The target was an endonuclease/exonuclease/phosphatase domain-containing protein from Dermacoccus.

Target sequence: MTVRLMSYNVRGLKDDRAALLEVIEHARPDVLCLQEMPRHPFSNHKVAAFAESLGMVWGGGKRHRMSTALITSPRVEVRRSGHGLYSVPRPQEPRGYAWAEVALPGEKPWVAISTHLSLYGALRGGHARELLGDETLDHTLPWAIAGDFNELENGPAGREFKHHGLLDAGPRVNTFNAADPHKRIDFIYASPQLTLTAVDMSAVEEQMKVATDHRPLVVDAVIA

Starting minibinder: SERKRIIIEFYAKRFLEVLGEYIERMREESGDGGDVTVEEVLNTPSFQRFEKVSLESLKEDLSQ

A model of the two together, with the target as the first chain:
């Protein structure tokens, strides 16, 4: 069986929400890595409500107030989950990552990670190292890091992930701006034990143009 | 079969886990110190959406 992994920067759910839901419902992801979820003092309520509107579950573990989130379908076990914040100088708003150890029934677990990296290239390499150095994650499992990297190929974060042995395994497509994409700034870096196959999203092409300002990445993942 | 049993047991366990999470969340939202019943959760539209997706996924996984 395969796990469908999707990454999507949803720009605060401020665009065409019906189109956004159509794109997600067409994909039918098992693990949905979200960036730019709405933030306010009780942001857990918004992430939980969004997951529930899809028949999904907020990715297990401790709830948090970041705009970066991970939600799961009924098909996957969440063994452990958590989150982290990247270091920033004050008064900058921190970005971060959310993670879950996921498994299909009777299959080996792996770590899914949703991240949203800094707009500042000088910070992204260090932030990638902070994620890779987070001891609360199980480094003996395979990883898939999906999200909005805010950089092109060969950027600082991607280089850190490659140096760590992860592969640029996501679809090689432009993701920004969604209406007419000219930049590839969303990625999925994965351990070699995970084989990722791109999912055809052409049936929702028109919805993707207006759902948000990024295109999603959608893959079927198989663990060796 | 062994595979079908593993799948059924997984979905049953997952259902109970999510039901518990809904009870806990609804208890927090009520402010009454937790007088939310299982029956009340089972009758909420959001839990029924989860249940529908769970049953659809179970059927697909068993159809192999």
């Amino acid at each position: 069986m395969t796990v469908r992994l999707m990454s999507y920067n949803v720009r605060g759910l401020k665009d065409d929400r019906a189109a956004l839901l159509e794109v997600i419902e067409h994909a039918r992801p098992d693990v949905l890595c979200l960036q730019e979820m709405p933030r306010h003092p009780f942001s857990n309520h918004k992430v939980a409500a969004f997951a529930e509107s899809l028949g999904m579950v907020w990715g297990g573990g401790k709830r948090h107030r970041m705009s970066t989130a991970l939600i799961t379908s009924p098909r996957v076990e969440v063994r452990r989950s958590g989150h982290g914040l990247y270091s920033v100088p004050r008064p900058q708003e921190p970005r971060g990552y959310a993670w879950a150890e996921v498994a299909l029934p009777g299959e080996k677990p792996w770590v899914a990670i949703s991240t949203h990296l800094s707009l500042y290239g000088a910070l992204r390499g260090g932030h990638a190292r902070e994620l890779l150095g987070d001891e609360t994650l199980d480094h003996t499992l395979p990883w898939a890091i999906a999200g909005d990297f805010n950089e092109l190929e060969n950027g600082p974060a991607g280089r850190e992930f490659k140096h760590h042995g992860l592969l640029d395994a996501g679809p090689r497509v432009n993701t920004f701006n969604a209406a007419d994409p000219h930049k590839r700034i969303d990625f999925i870096y994965a351990s070699p034990q995970l084989t990722l196959t791109a999912v055809d999203m052409s049936a929702v092409e028109e919805q993707m143009k207006v759902a948000t300002d990024h295109r999603p990445l959608v893959v079927d993942a198989v663990i060796a | 079969s062994e595979r079908k049993r593993i799948i059924i047991e997984f979905y049953a366990k997952r259902f109970l886990e999510v039901l518990g999470e809904y009870i806990e969340r609804m208890r927090e939202e009520s402010g009454d110190g937790g007088d939310v019943t299982v029956e009340e959760v089972l009758n909420t539209p959001s839990f029924q959406r989860f249940e529908k997706v769970s049953l659809e996924s179970l059927k697909e996984d068993l159809s192999q």

All structures were modelled, and every binding outcome was predicted from those models rather than measured.

## Mutant 1: Ile6→Tyr, Glu29→Arg

In the binder's first helix, Ile6 rested on target Pro105, while Glu29 only grazed target His45. After Ile6→Tyr and Glu29→Arg, the predicted affinity was far lower, and the starting sequence remained the working design. No reliable bound structure emerged, so contacts could not show which substitution did the damage.

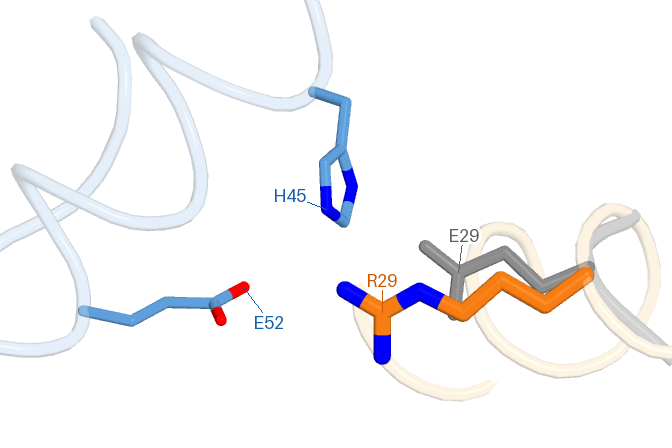
Glu29→Arg laid onto the earlier pose near target His45 and Glu52, with the old side chain gray, the new one orange and target residues blue. Here and below, any dashes link polar atoms that lie close in one sampled model; the discussion ignores those that don't recur across predictions.

## Mutant 2: Arg14→Glu, Arg49→Lys

Both binder arginines hydrogen-bonded to the target backbone: Arg14, in helix 1, at Val76, and Arg49, in helix 3, at Glu52. Arg49 also touched target Ser53. The pair was scored as probably a far worse binder and was dropped. The mutant could not be placed with confidence. Glutamate was the more drastic change, reversing a charge and removing a hydrogen-bond donor, but its effect was not isolated.

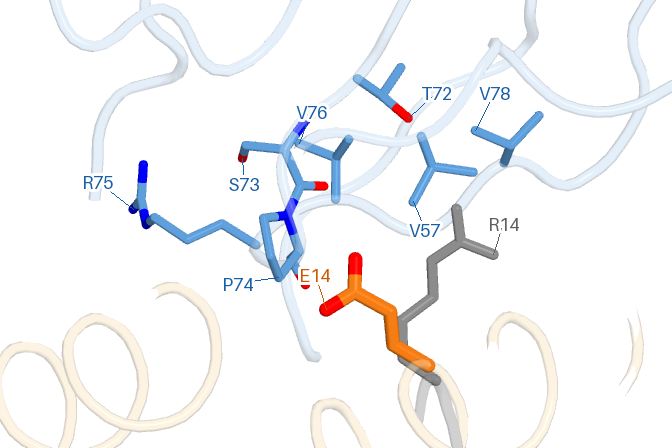
Arg14→Glu laid onto the earlier pose, near target Val57, Thr72, Pro74 and Val76.

## Mutant 3: Phe10→His, Arg14→Glu

Binder Phe10 lay against target Arg75, Val76, Glu77 and Pro105, one helical turn from Arg14 and its bond to Val76. This mutant was expected to bind far less avidly than the working design. Its position on the target was also uncertain. Suspicion fell on Arg14→Glu, which it shared with the previous mutant.

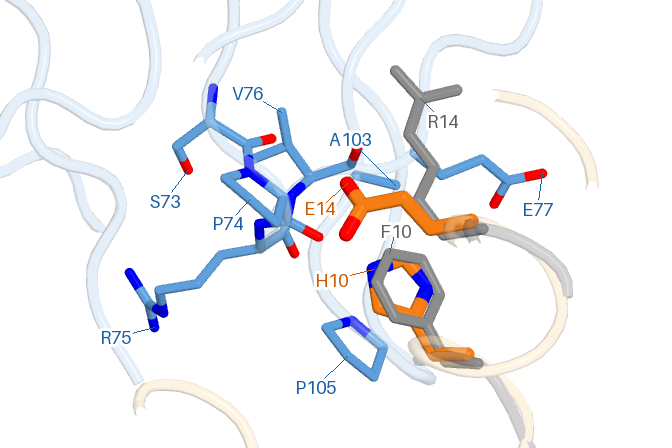
Phe10→His and Arg14→Glu overlaid on the earlier pose, with target Arg75, Val76, Glu77 and Pro105.

## Mutant 4: Arg14→Glu, Glu21→Leu

Binder Arg14, with its bond to target Val76, was replaced along with Glu21, which brushed target Val57 from further along helix 1. After these substitutions, the computed affinity was far lower, and neither was kept. There was no dependable complex to inspect. Glutamate at position 14 had now fared badly with three different partners, which suggested a common cause.

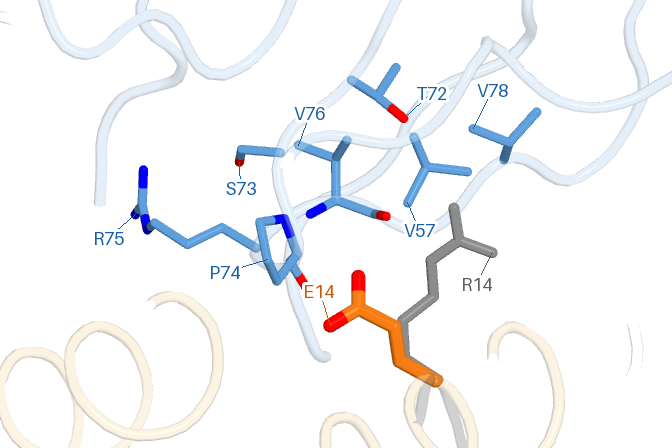
Arg14→Glu superimposed on the earlier pose, beside target Val57 and the stretch from Thr72 to Val76.

## Mutant 5: Arg14→Gln

Only binder Arg14, the hydrogen-bond donor to the backbone of target Val76, was changed. The Arg14→Gln mutant was predicted to bind far less avidly than the working design, and it yielded no trustworthy pose. Glutamine can donate hydrogen bonds but is shorter and uncharged, so the starting interface apparently depended on arginine's reach or charge.

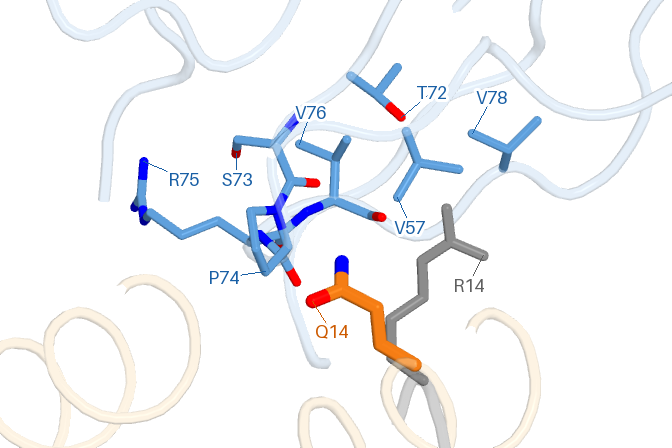
Arg14→Gln laid onto the earlier pose, near target Thr72, Pro74 and Val76.

## Mutant 6: Tyr11→Asp, Glu60→Trp

Binder Tyr11, in helix 1, leaned on target Arg75, and Glu60, in helix 3, formed a salt bridge with target Arg28. The prediction for this pair was probably a much worse binder, and it was discarded. No convincing bound arrangement was found. Losing either the aromatic packing or the charge pair could have been responsible.

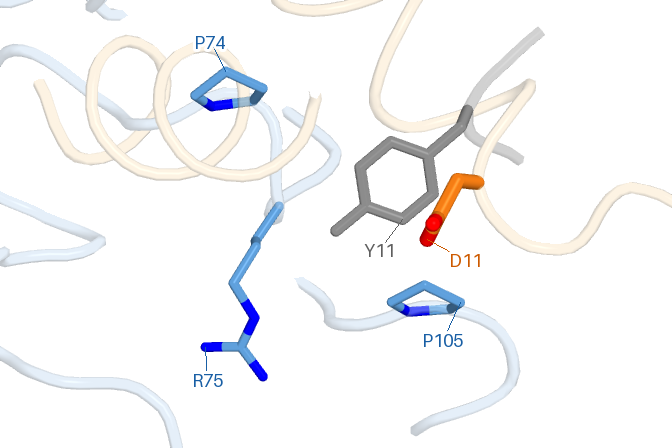
Tyr11→Asp overlaid on the earlier pose, with target Pro74, Arg75 and Pro105.

## Mutant 7: Phe10→His, Arg49→Lys

Binder Phe10 contacted target Arg75, Val76, Glu77 and Pro105, while Arg49 bonded to the backbone of target Glu52 and touched Ser53. After Phe10→His and Arg49→Lys, the predicted affinity was higher, and this became the working design.

His10 kept the ring's packing and added hydrogen bonds to the backbone of target Pro74 and Arg75. Lys49 traded the arginine's contacts for packing against target Leu54. Elsewhere, binder Tyr11 gained contact with target Pro74, and binder Arg14 reached target Val57 and hydrogen-bonded to Thr72. A polar ring plausibly suited this exposed backbone, although the two substitutions were not separated. Both had earlier accompanied Arg14→Glu, which further implicated the glutamate.

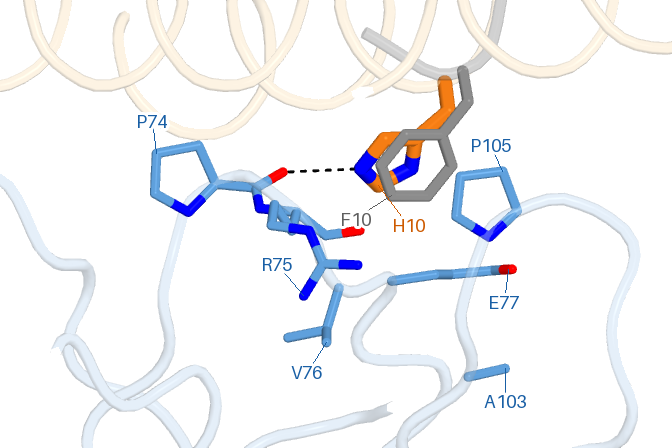
Phe10→His among target Pro74, Arg75, Val76, Glu77 and Pro105.

## Mutant 8: Glu56→Arg

Glu56, in binder helix 3, had no consistent contact with the target. Glu56→Arg was scored as probably a better binder and was carried forward. The new arginine lay against target Arg28, bringing two positive charges close together. Arginines can stack their flat guanidinium groups, so the added packing may have outweighed the repulsion.

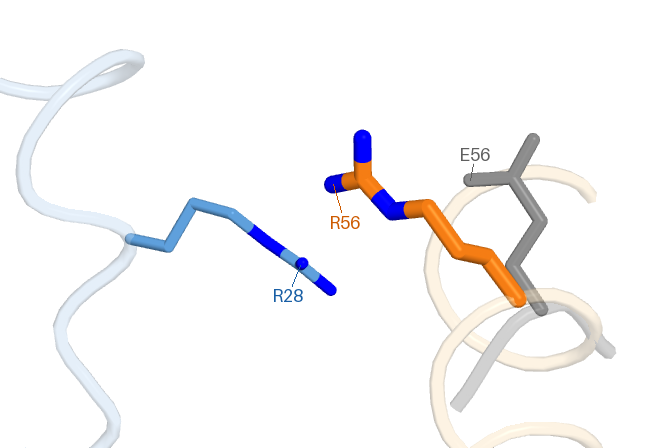
Glu56→Arg beside target Arg28.

## Mutant 9: Ile6→Leu, Ser54→Val

Each binder residue sat on a target proline, Ile6 on Pro105 and Ser54, in helix 3, on Pro74. The mutant was expected to bind about as well as the working design and was not adopted. Leu6 only skimmed target Pro105 and Gly106, while Val54 stayed on Pro74. Binder Ile7 picked up Pro105 and binder Arg14 picked up Pro74, so small gains and losses may have cancelled.

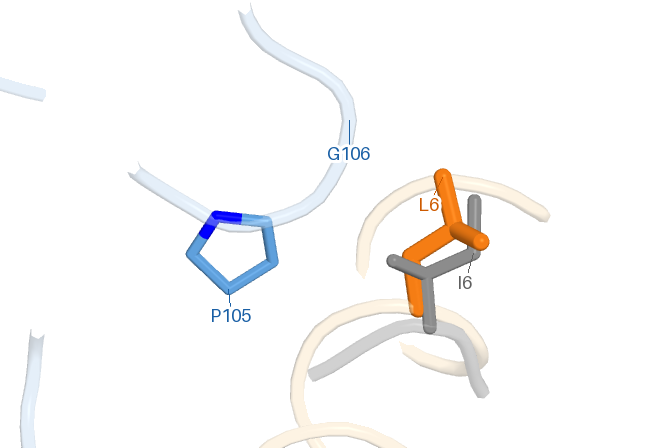
Ile6→Leu next to target Pro105 and Gly106.

## Mutant 10: Lys49→Ser, Arg56→Gln

In the working design's model, Lys49 touched target Leu54 and now also formed a salt bridge with Glu25, while Arg56 lay on target Arg28. After Lys49→Ser and Arg56→Gln, the computed affinity was lower, so both basic residues stayed. Ser49 hydrogen-bonded to the backbone of target Glu52, and Gln56 scarcely reached Arg28. One new bond probably could not replace the contacts of the two longer side chains.

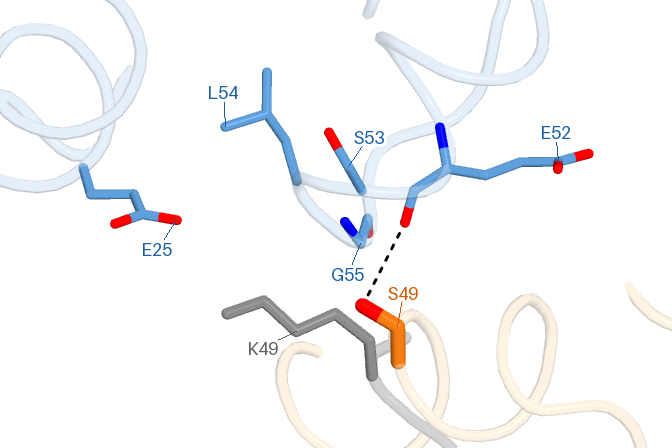
Lys49→Ser with target Glu25, Glu52 and Leu54.

## Mutant 11: Phe50→Ser, Val53→Phe

In binder helix 3, Phe50 covered target Gly55, Val57 and Pro74, and Val53 shared Gly55 and Pro74. The prediction was probably a far worse binder, and the pair was rejected. Ser50 retained only Gly55, while Phe53 met target Ser73 and Pro74. A ring one turn away seemingly could not restore the cover over this nonpolar patch, and may itself have fitted poorly.

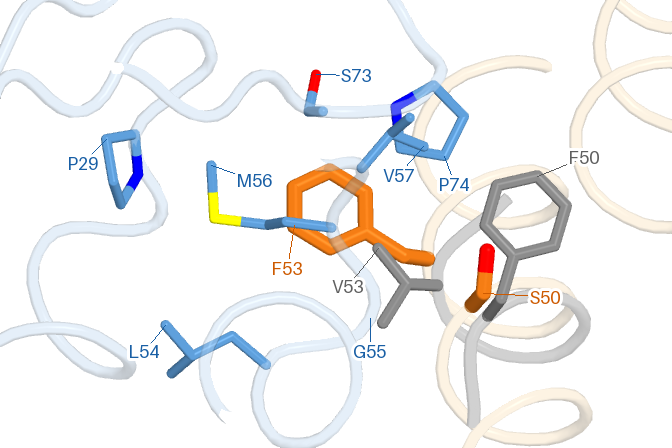
Phe50→Ser and Val53→Phe over target Gly55, Val57, Ser73 and Pro74.

## Mutant 12: Ile6→Val, Glu60→Tyr

Binder Ile6 touched target Pro105, and Glu60 paired with target Arg28. This mutant was predicted to bind much as the working design did, and it was set aside. Val6 still reached Pro105. Tyr60 gave up the salt bridge but settled against target Arg75, which may have compensated.

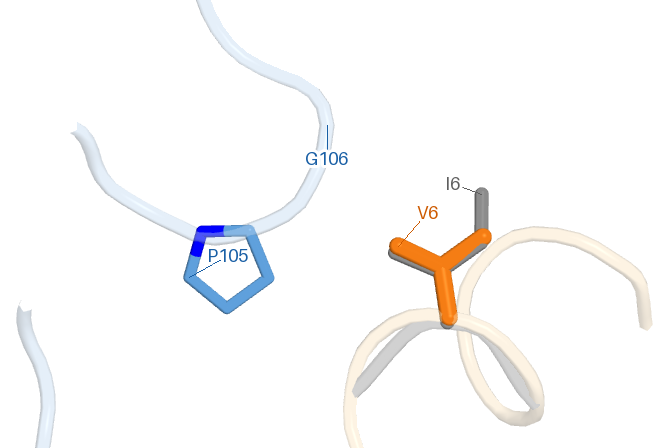
Ile6→Val beside target Pro105 and Gly106.

## Mutant 13: Glu21→Leu, Ser57→Leu

Binder Glu21 made glancing contact with target Val57 and Trp58, while Ser57, in helix 3, touched target Arg75. After both became leucine, the predicted affinity was higher, and the mutant became the working design.

Leu21 remained peripheral, grazing target Val57, Trp58 and Gly59. Leu57 pressed against both Pro74 and Arg75, and binder Glu60 gained a salt bridge to Arg75. Leucine suits a proline ring and the aliphatic stem of an arginine, so position 57 seemed the likelier contributor, though neither substitution was tried alone.

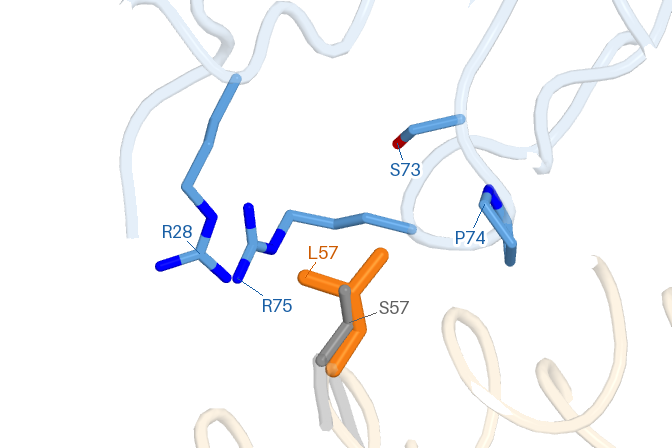
Ser57→Leu with target Arg28, Ser73, Pro74 and Arg75.

## Mutant 14: His10→Phe, Arg14→Asn

Binder His10 bonded to the backbone of target Pro74 and Arg75. Binder Arg14 bonded to target Thr72 and Val76 and lay across Val57 and Pro74. The pair was scored as probably a worse binder and was not kept.

Phe10 preserved the packing but lost the hydrogen bonds, Asn14 bonded only to the Pro74 backbone, and binder Tyr11 lost contact with Pro74. The thinner network around this target loop probably accounted for the decline.

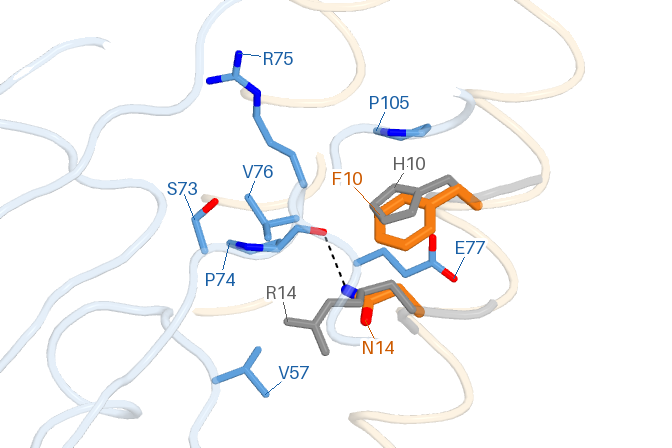
His10→Phe and Arg14→Asn around target Val57, Pro74, Arg75 and Val76.

## Mutant 15: Val18→Tyr, Glu60→Trp

Binder Val18, in helix 1, sat on target Val57, and Glu60 formed salt bridges with target Arg28 and Arg75. The mutant was expected to bind far less avidly than the working design and was dropped.

Tyr18 still touched Val57, but Trp60 lost both bridges and hardly met Arg75. Binder Ser46 came away from target Glu52, while binder Glu28 gained a salt bridge to target Lys62. Lost charge pairing and a shift caused by added bulk were both plausible causes.

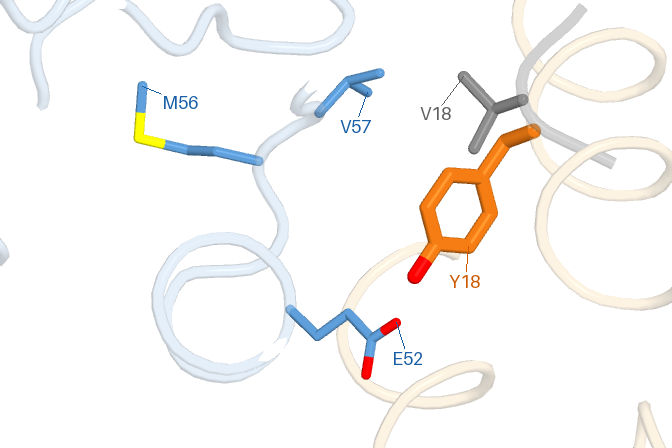
Val18→Tyr near target Glu52, Met56 and Val57.

## Mutant 16: Arg14→Leu, Arg25→Gln

Binder Arg14 engaged target Val57, Thr72, Pro74 and Val76. Arg25, also in helix 1, lay against target Trp58 and bonded to its backbone. After Arg14→Leu and Arg25→Gln, the computed affinity was about the same, and the working design was unchanged.

Leu14 kept only the Pro74 contact, and Gln25 hydrogen-bonded to target Glu52. These contacts did not explain the tolerance, given the large loss with Arg14→Gln. Perhaps leucine's nonpolar packing served better than a short polar side chain, or the improved interface relied less on position 14.

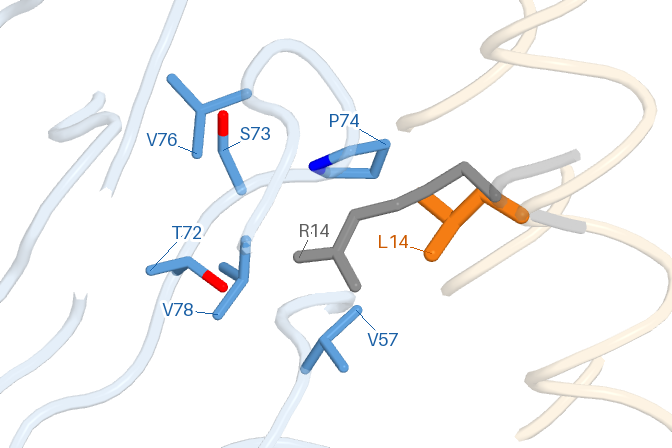
Arg14→Leu among target Val57, Thr72, Pro74 and Val76.

## Mutant 17: Arg25→Gln, Leu57→Val

Binder Arg25 held target Trp58, and Leu57 covered target Pro74 and Arg75. This mutant was predicted to bind less avidly than the working design and was not adopted. Gln25 again bonded to target Glu52. The binder's new Val57 only brushed target Arg28 and Pro74, and binder Glu60 lost its bridge to Arg75. Because Arg25→Gln had also appeared in a neutral mutant, shortening position 57 was the likelier cause.

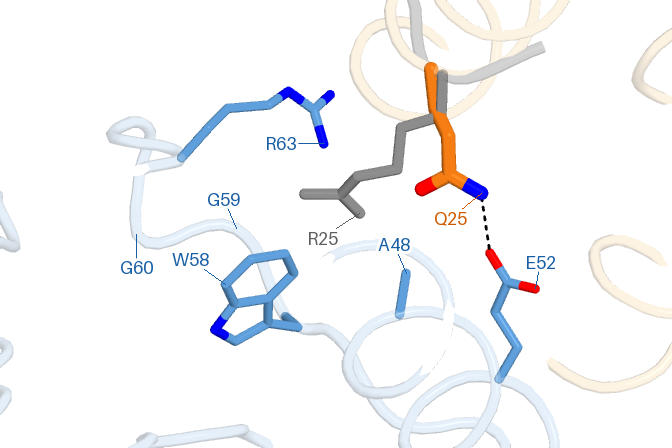
Arg25→Gln with target Glu52, Trp58 and Gly59.

## What the predictions favored

The best design was mutant 13, which carried Phe10→His, Glu21→Leu, Arg49→Lys, Glu56→Arg and Ser57→Leu. Its interface was modelled with confidence, and it was predicted to bind far better than the starting design.

Final sequence: SERKRIIIEHYAKRFLEVLGLYIERMREESGDGGDVTVEEVLNTPSFQKFEKVSLRLLKEDLSQ

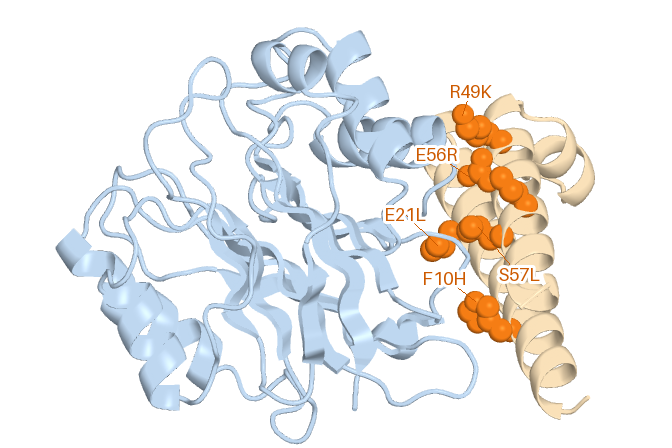
The whole final complex, with the target pale blue, the binder pale orange and side chains that differ from the start as orange spheres.

The modelled interface centred on target Pro74 and Arg75 and the nearby Val57. On binder helix 1, the predictions favored a ring able to hydrogen-bond to backbone at position 10, with Tyr11 and Arg14 alongside. On helix 3, they favored nonpolar cover from Phe50, Val53 and Leu57, long basic side chains at 49 and 56, and Glu60 between target Arg28 and Arg75. Neutral mutants suggested room for other aliphatic residues at 6, valine at 54, tyrosine at 60 in the Ser57 background, and Leu14 paired with Gln25 in the final one.

The predictions disfavored acidic or shorter polar residues at binder position 14. They also went against mutants that removed the ring at 11 or 50, shortened 49, 56 or 57, or introduced tyrosine at 6 or 18, arginine at 29, phenylalanine at 53 or tryptophan at 60. Those substitutions were tried only in pairs, so their individual costs remained uncertain.